The target is the RQC P-site tRNA stabilizing factor from Bacillota.

Target sequence: MRLDKYLKTARILKRREAAKELALQSRIWINDRIAKPSSEVHIGDQIRIRFGYRLLEIQVMDIQKQVSKQNAQTLFEVIKEEKIDEED

Starting minibinder sequence: ESAVTRAVKREVDSLAKEMAEVVENSPFEVYSQEELDRIFQHIRRLLGRAMRAEKLAKRDGVLTKDLRRRIVGIKNILMDLFLRVHALQ

The two are predicted to dock like this:
Amino acid sequence: MRLDKYLKTARILKRREAAKELALQSRIWINDRIAKPSSEVHIGDQIRIRFGYRLLEIQVMDIQKQVSKQNAQTLFEVIKEEKIDEED
Amino acid sequence: ESAVTRAVKREVDSLAKEMAEVVENSPFEVYSQEELDRIFQHIRRLLGRAMRAEKLAKRDGVLTKDLRRRIVGIKNILMDLFLRVHALQ
Repeated sequence: MRLDKYLKTARILKRREAAKELALQSRIWINDRIAKPSSEVHIGDQIRIRFGYRLLEIQVMDIQKQVSKQNAQTLFEVIKEEKIDEED
Repeated sequence: ESAVTRAVKREVDSLAKEMAEVVENSPFEVYSQEELDRIFQHIRRLLGRAMRAEKLAKRDGVLTKDLRRRIVGIKNILMDLFLRVHALQ
């Protein structure tokens, strides 16, 4: 599944365009490598996302084309979440 | 100073002005979803222009330390504005 679609399906981002822009700005890594919007996501992948001043790291637990909002959290596990100083 | 250097500096100046206009229109909570979508797409266009300006300057060997710092700063501010708008959608 494309990275941008996965992040929207998992409700990590509300729009695929937001996921695409974050990836284009080198704000998303898959397994420690900078990702592209079209990057393929597989079960077991570690995805790291820089949301401005927040860093989120998840592990992909499942991939489904459609999930309810209630079930979206089953698609991933949060590994780490931390704040980043804006001055750097 | 080369024609490419002047063109890149002119584009960066224009981006800084347009970015400042977006900043002046914050906070974004007062806007409709249609207005937020227009702002969202506008910021995306500005980010694309900043990326293209950086690529051009790098390709032609005119990406000075100062110019790079300006472009990176603009991209960081635009990304922050972009995420603020996205959070309201």

All structures and binding effects described here are computed predictions, not measurements.

## Round 1: Arg44

Q: The starting binder, our first template, has no reliable placement on the target. What does lysine in place of its Arg44 do?

A: The variant is predicted to bind worse and is set aside. Its placement is also uncertain, so contacts cannot explain the loss.

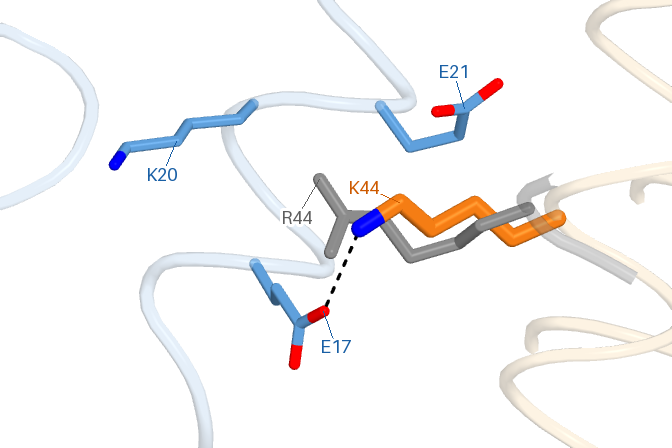
Lysine in place of binder Arg44 near target Glu17, Lys20 and Glu21, with the old side chain gray, the new orange and target residues blue. Throughout, dashed lines are the polar contacts of just the one model drawn; the discussion ignores those that don't recur across predictions.

## Round 2: Gln41 and Phe82

Q: What if the binder has tyrosine in place of Gln41 and histidine in place of Phe82, neither of which has established contacts?

A: The pair is inferior by the score and is dropped. No dependable complex emerges, and the two effects cannot be separated.

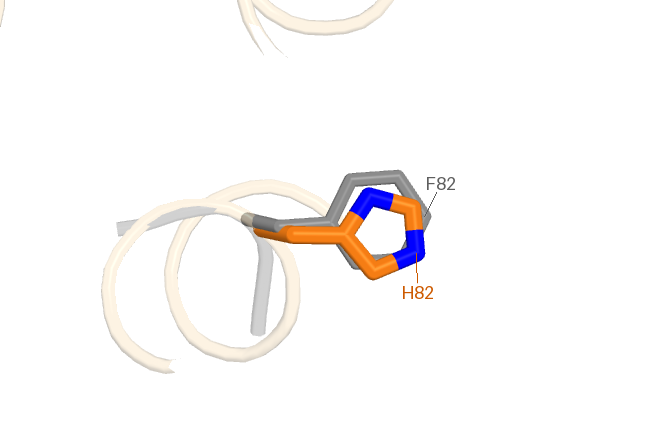
Histidine in place of binder Phe82, with the old binder overlaid on the new pose and no target residue nearby.

## Round 3: His86

Q: Binder His86, in helix 3, has no assignable partners in this template. How does lysine in its place fare?

A: It gives a poorer predicted binder, so the template stays. The docking remains too uncertain to suggest why.

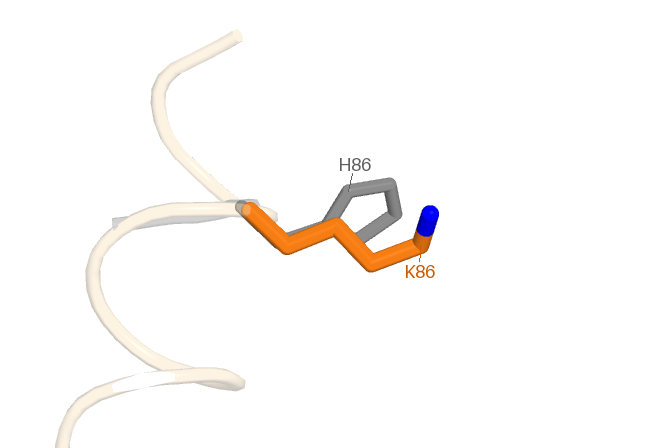
Lysine in place of binder His86, with the old binder superposed on the new pose and no target residue in range.

## Round 4: Leu83 and Gln89

Q: With contacts still unresolved, what follows from asparagine in place of Leu83 in the binder's helix 3 and valine in place of its terminal Gln89?

A: This design is expected to be a weaker binder and is not kept. It too lacks a trustworthy placement, leaving the cause open.

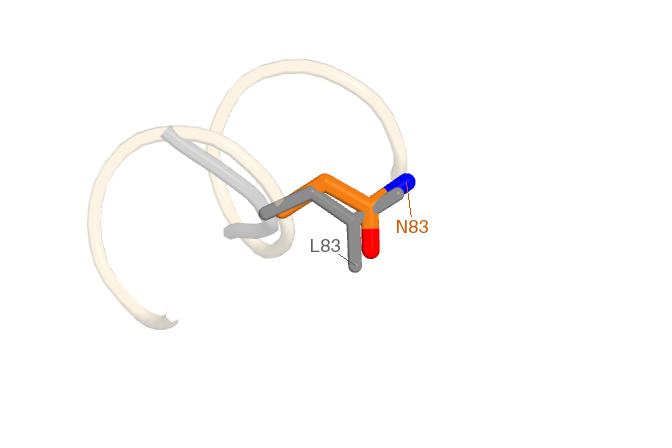
Asparagine in place of binder Leu83, with the old binder aligned to the new pose and no target residue close by.

## Round 5: Val30

Q: Val30 lies in a binder loop, with no known target partner. What does lysine in its place do?

A: The modelled interface improves greatly, and this variant becomes the template. The binder now docks with confidence, yet Lys30 makes no consistent target contact. The effect may be indirect, perhaps because a charged side chain suits this loop better than a hydrophobic one.

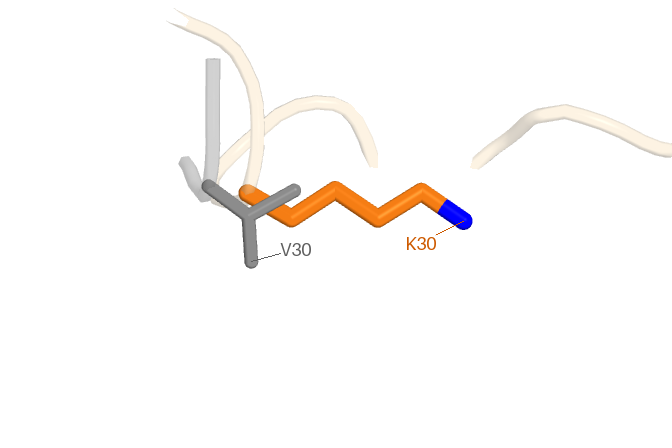
Lysine in place of binder Val30, with no target residue near enough to show.

## Round 6: Arg44

Q: Binder Arg44, in helix 2, lies against target Glu17 and Glu21 and forms salt bridges with both. What happens with alanine in its place?

A: The modelled interface deteriorates, and arginine stays. Ala44 only grazes target Glu21. The likely cost is the lost charge pairing and packing, which a methyl group cannot supply.

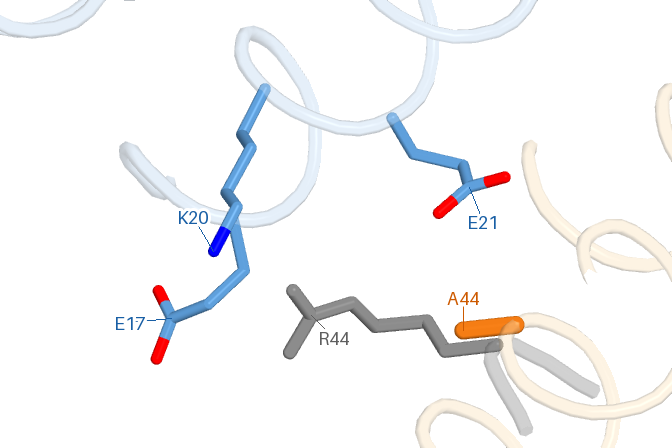
Alanine in place of binder Arg44, beside target Glu17, Lys20 and Glu21.

## Round 7: Leu83

Q: Binder Leu83 rests against target Phe51. How does methionine in its place compare?

A: The result is a better predicted binder and the new template. Met83 keeps target Phe51 and also reaches target Leu22. Its longer, flexible side chain probably fits this hydrophobic patch more fully than branched leucine.

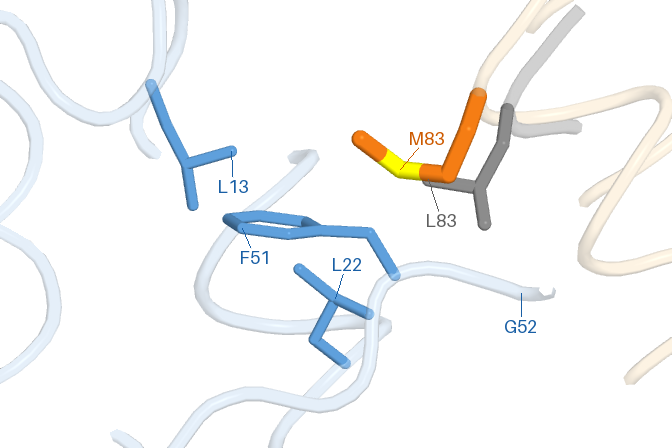
Methionine in place of binder Leu83, among target Leu13, Leu22, Phe51 and Gly52.

## Round 8: Asn76 and Phe82

Q: In binder helix 3, Asn76 hydrogen-bonds to target Arg27, and Phe82 covers target Ala18 and Glu21. What comes of aspartate in place of Asn76 and alanine in place of Phe82?

A: The variant is predicted to bind far worse and is discarded. It no longer docks reliably. Removing the aromatic ring plausibly costs important packing, but the new aspartate could also contribute.

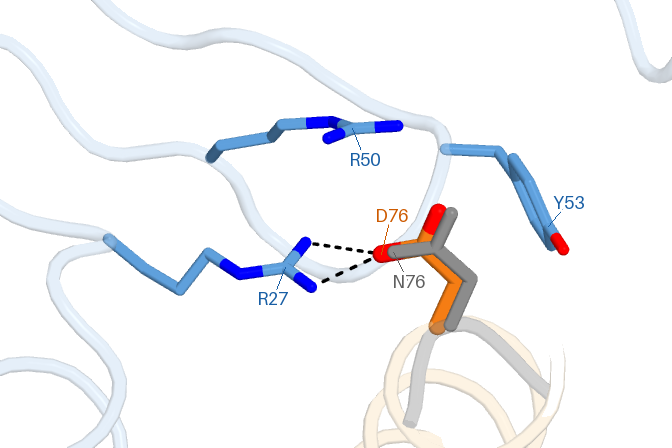
Aspartate in place of binder Asn76, with target Arg27, Arg50 and Tyr53.

## Round 9: Ala87

Q: Late in helix 3, the backbone of binder Ala87 hydrogen-bonds to target Lys14. What does glutamate in place of Ala87 do?

A: Predicted binding is essentially unchanged, and alanine stays. Glu87 makes the same backbone bond and gains no salt bridge, suggesting that the side chain matters little to this contact.

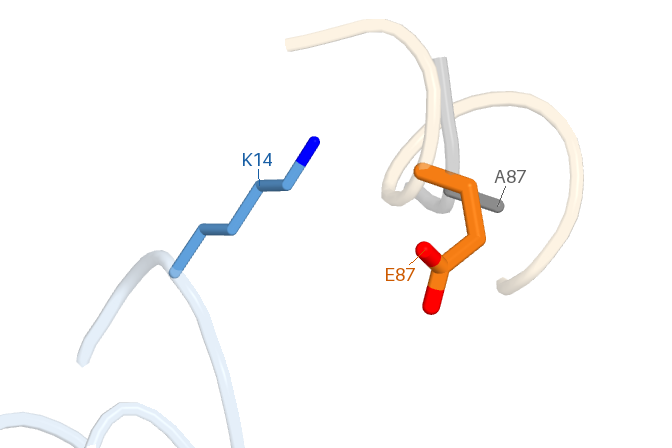
Glutamate in place of binder Ala87, next to target Lys14.

## Round 10: Phe82 and Leu88

Q: Binder Phe82 contacts target Ala18 and Glu21, while binder Leu88 just brushes target Lys14. What about tyrosine in place of Phe82 and methionine in place of Leu88?

A: The pair is far inferior by the score, so the template stands. The binder's placement becomes uncertain. Tyrosine's hydroxyl may be hard to accommodate against the target helix, though its effect is not separated from methionine's.

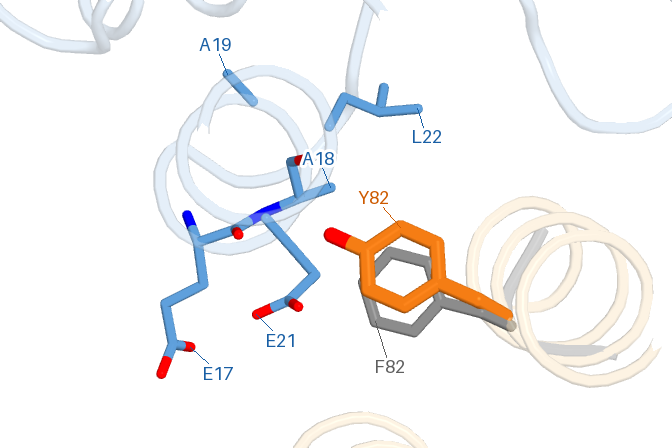
Tyrosine in place of binder Phe82, overlaid on the earlier pose, with target Glu17, Ala18, Ala19, Glu21 and Leu22.

## Round 11: Met79 and His86

Q: In helix 3, binder Met79 touches target Leu22, Gln25 and Arg27. Binder His86 lies against target Leu13, Lys14, Arg15 and Ala18, hydrogen-bonding to the Lys14 backbone. What follows from isoleucine in place of Met79 and aspartate in place of His86?

A: This design is expected to be a much stronger binder and becomes the template. Ile79 packs against target Arg27, Phe51 and Gly52. Asp86 hydrogen-bonds to the backbone of target Lys14 and Arg15, while touching Lys14 and Ala18. Binder Met51, Asn76 and Met83 gain packing with target Gln25, Gly52 and Leu13, respectively.

A carboxylate suits backbone NH groups in a positively charged loop, and isoleucine may seat the helix more snugly. Either replacement, or both, could account for the gain.

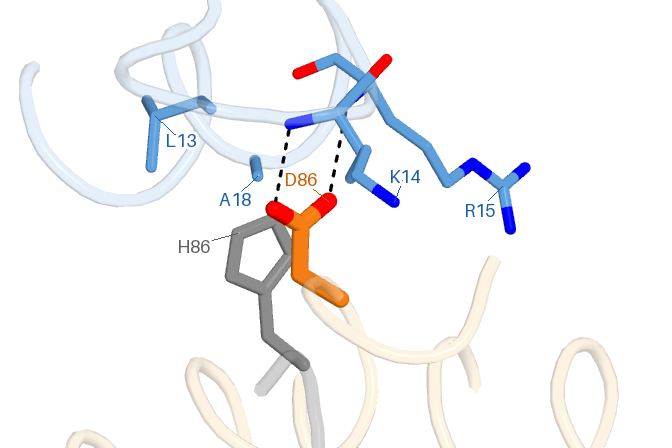
Aspartate in place of binder His86, with target Leu13, Lys14, Arg15 and Ala18.

## Round 12: Phe40

Q: Binder Phe40, in helix 2, leans on target Arg15, Glu17 and Ala18. How does valine in its place fare?

A: The modelled interface deteriorates sharply, and phenylalanine is retained. Val40 has no lasting target contact, probably because it is too short. The salt bridge from binder Asp37 to target Arg15 also disappears, as does the contact of binder Met83 with target Leu13. New contacts from binder Ile79 and Asp80 apparently do not compensate.

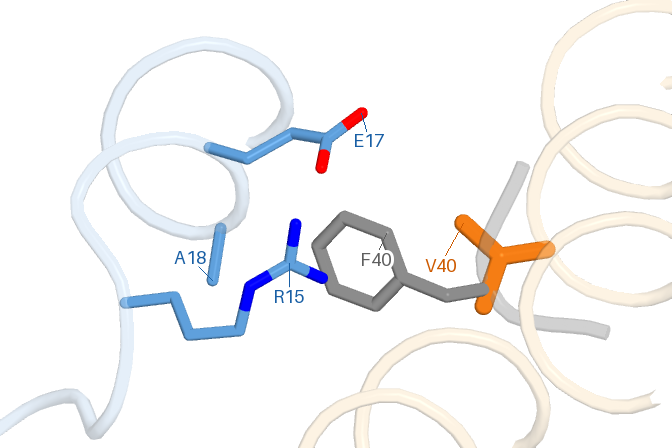
Valine in place of binder Phe40, with target Arg15, Glu17 and Ala18.

## Round 13: Lys75

Q: Binder Lys75, in helix 3, only skims target Gln25 and Arg27. What does arginine in its place do?

A: The two designs are about level by the score, and lysine stays. Arg75 hydrogen-bonds to the backbone and side chain of target Gln25, but sits near target Arg27. Repulsion between the positive charges may cancel the benefit.

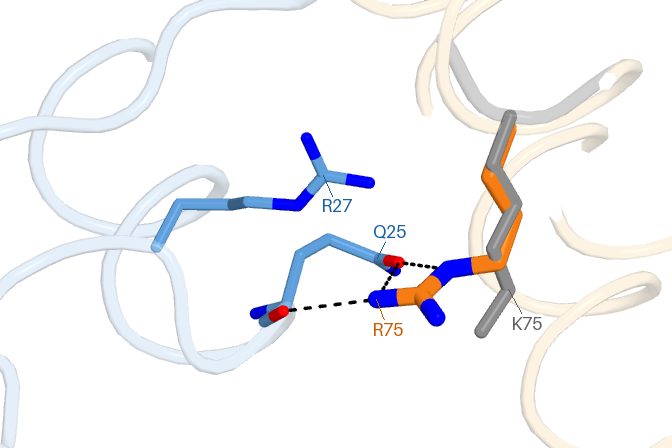
Arginine in place of binder Lys75, near target Gln25 and Arg27.

## Round 14: Arg44

Q: Binder Arg44 still forms salt bridges with target Glu17 and Glu21. What happens with asparagine in its place?

A: The variant is a much poorer predicted binder and is rejected. Asn44 touches target Glu21 but forms neither bridge, and binder Met51 loses target Gln25. Although binder Asp80 gains hydrogen bonds to the backbone of target Gly52 and Tyr53, the lost charge pairing seems to matter more.

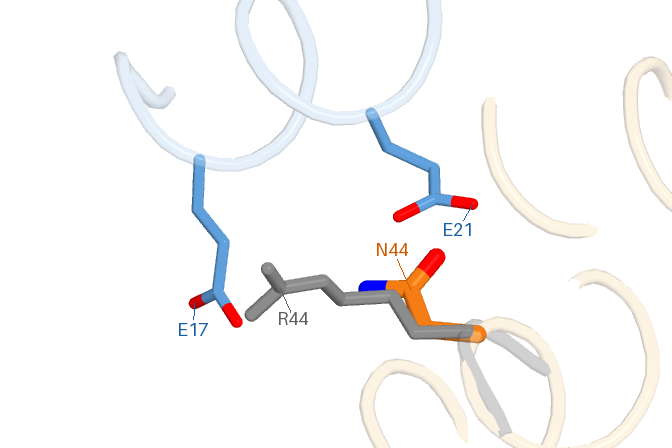
Asparagine in place of binder Arg44, facing target Glu17 and Glu21.

## Round 15: Lys65

Q: Binder Lys65, early in helix 3, has no persistent target partner. How does arginine in its place compare?

A: Predicted binding stays about the same, and the template is kept. Arg65 likewise finds no regular partner, so exchanging one positive residue for another probably alters little.

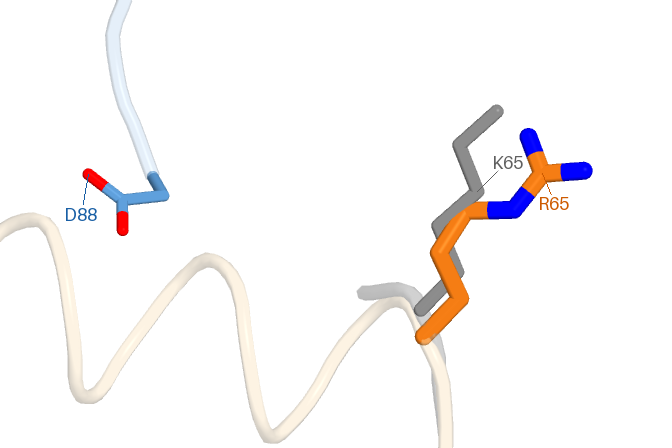
Arginine in place of binder Lys65, with target Asp88.

## Round 16: Ile79 and Met83

Q: Binder Ile79 meets target Arg27, Phe51 and Gly52, while binder Met83 meets target Leu13, Leu22 and Phe51. What comes of valine in place of Ile79 and phenylalanine in place of Met83?

A: The design is predicted to bind much worse, and neither replacement is kept. Val79 retains the same partners, but Phe83 lacks the contact with target Leu22, and binder Met51 loses target Gln25. A rigid ring may fit less well than methionine, or the smaller valine may pack more loosely; this round cannot distinguish them.

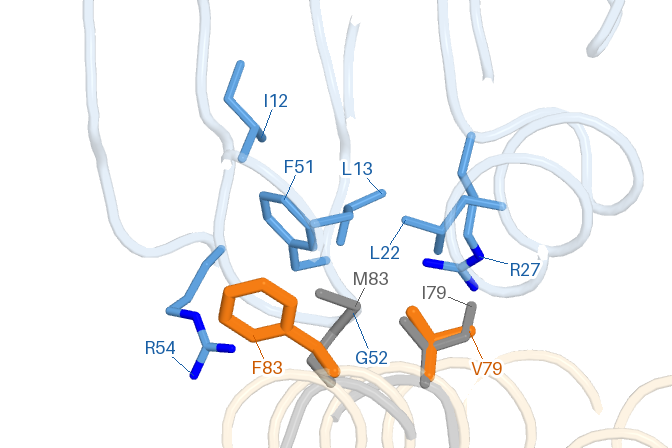
Valine in place of binder Ile79 and phenylalanine in place of Met83, with target residues including Leu13, Leu22, Arg27 and Phe51.

## Round 17: Arg44 and Gly48

Q: In helix 2, binder Arg44 pairs with target Glu17 and Glu21, and binder Gly48 scarcely reaches target Gln25. What about lysine in place of Arg44 and leucine in place of Gly48?

A: Expected binding is much the same, so the template remains. Lys44 keeps a salt bridge only to target Glu17, Leu48 makes just a glancing contact with target Gln25, and binder Met51 loses that glutamine. Keeping the positive charge may be enough here, although leucine could mask a cost: lysine alone is inferior by the score in the uncertainly docked design of round 1.

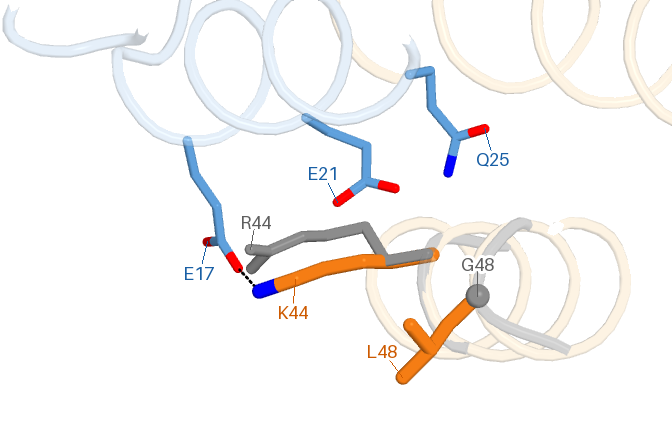
Lysine in place of binder Arg44 and leucine in place of Gly48, with target Glu17, Glu21 and Gln25.

## What the predictions favor

The best design carries Lys30, Ile79, Met83 and Asp86. It has a confidently modelled interface and is predicted to bind far better than the start.

Final sequence: ESAVTRAVKREVDSLAKEMAEVVENSPFEKYSQEELDRIFQHIRRLLGRAMRAEKLAKRDGVLTKDLRRRIVGIKNILIDLFMRVDALQ

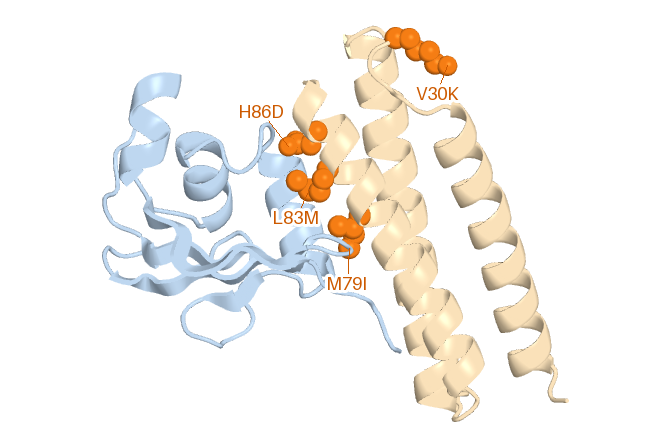
The whole final complex, with the target pale blue, the binder pale orange and side chains that differ from the start as orange spheres.

On binder helix 2, the predictions favor a large aromatic residue at 40 against target Arg15, Glu17 and Ala18, and a long, positive side chain at 44 facing target Glu17 and Glu21. In support, binder Asp37 pairs with target Arg15, binder Gln41 hydrogen-bonds to target Glu17, and binder Leu47 and Met51 contact target Gln25.

On binder helix 3, they favor hydrophobic residues of particular shapes: isoleucine at 79 against target Phe51, phenylalanine at 82 over target Ala18, and flexible methionine at 83 among target Leu13, Leu22 and Phe51. Polar binder residues flank these, with Asn76 bonding to target Arg27 and Asp86 to the backbone of target Lys14 and Arg15. The evidence for Ile79 and Asp86 is joint, and binder Lys30 is favored for reasons the contacts do not reveal.

The predictions argue against shrinking binder residue 40 or putting a short, neutral side chain at 44. More tentatively, since these replacements come in pairs, they disfavor altering Phe82 or combining a smaller residue at 79 with a ring at 83.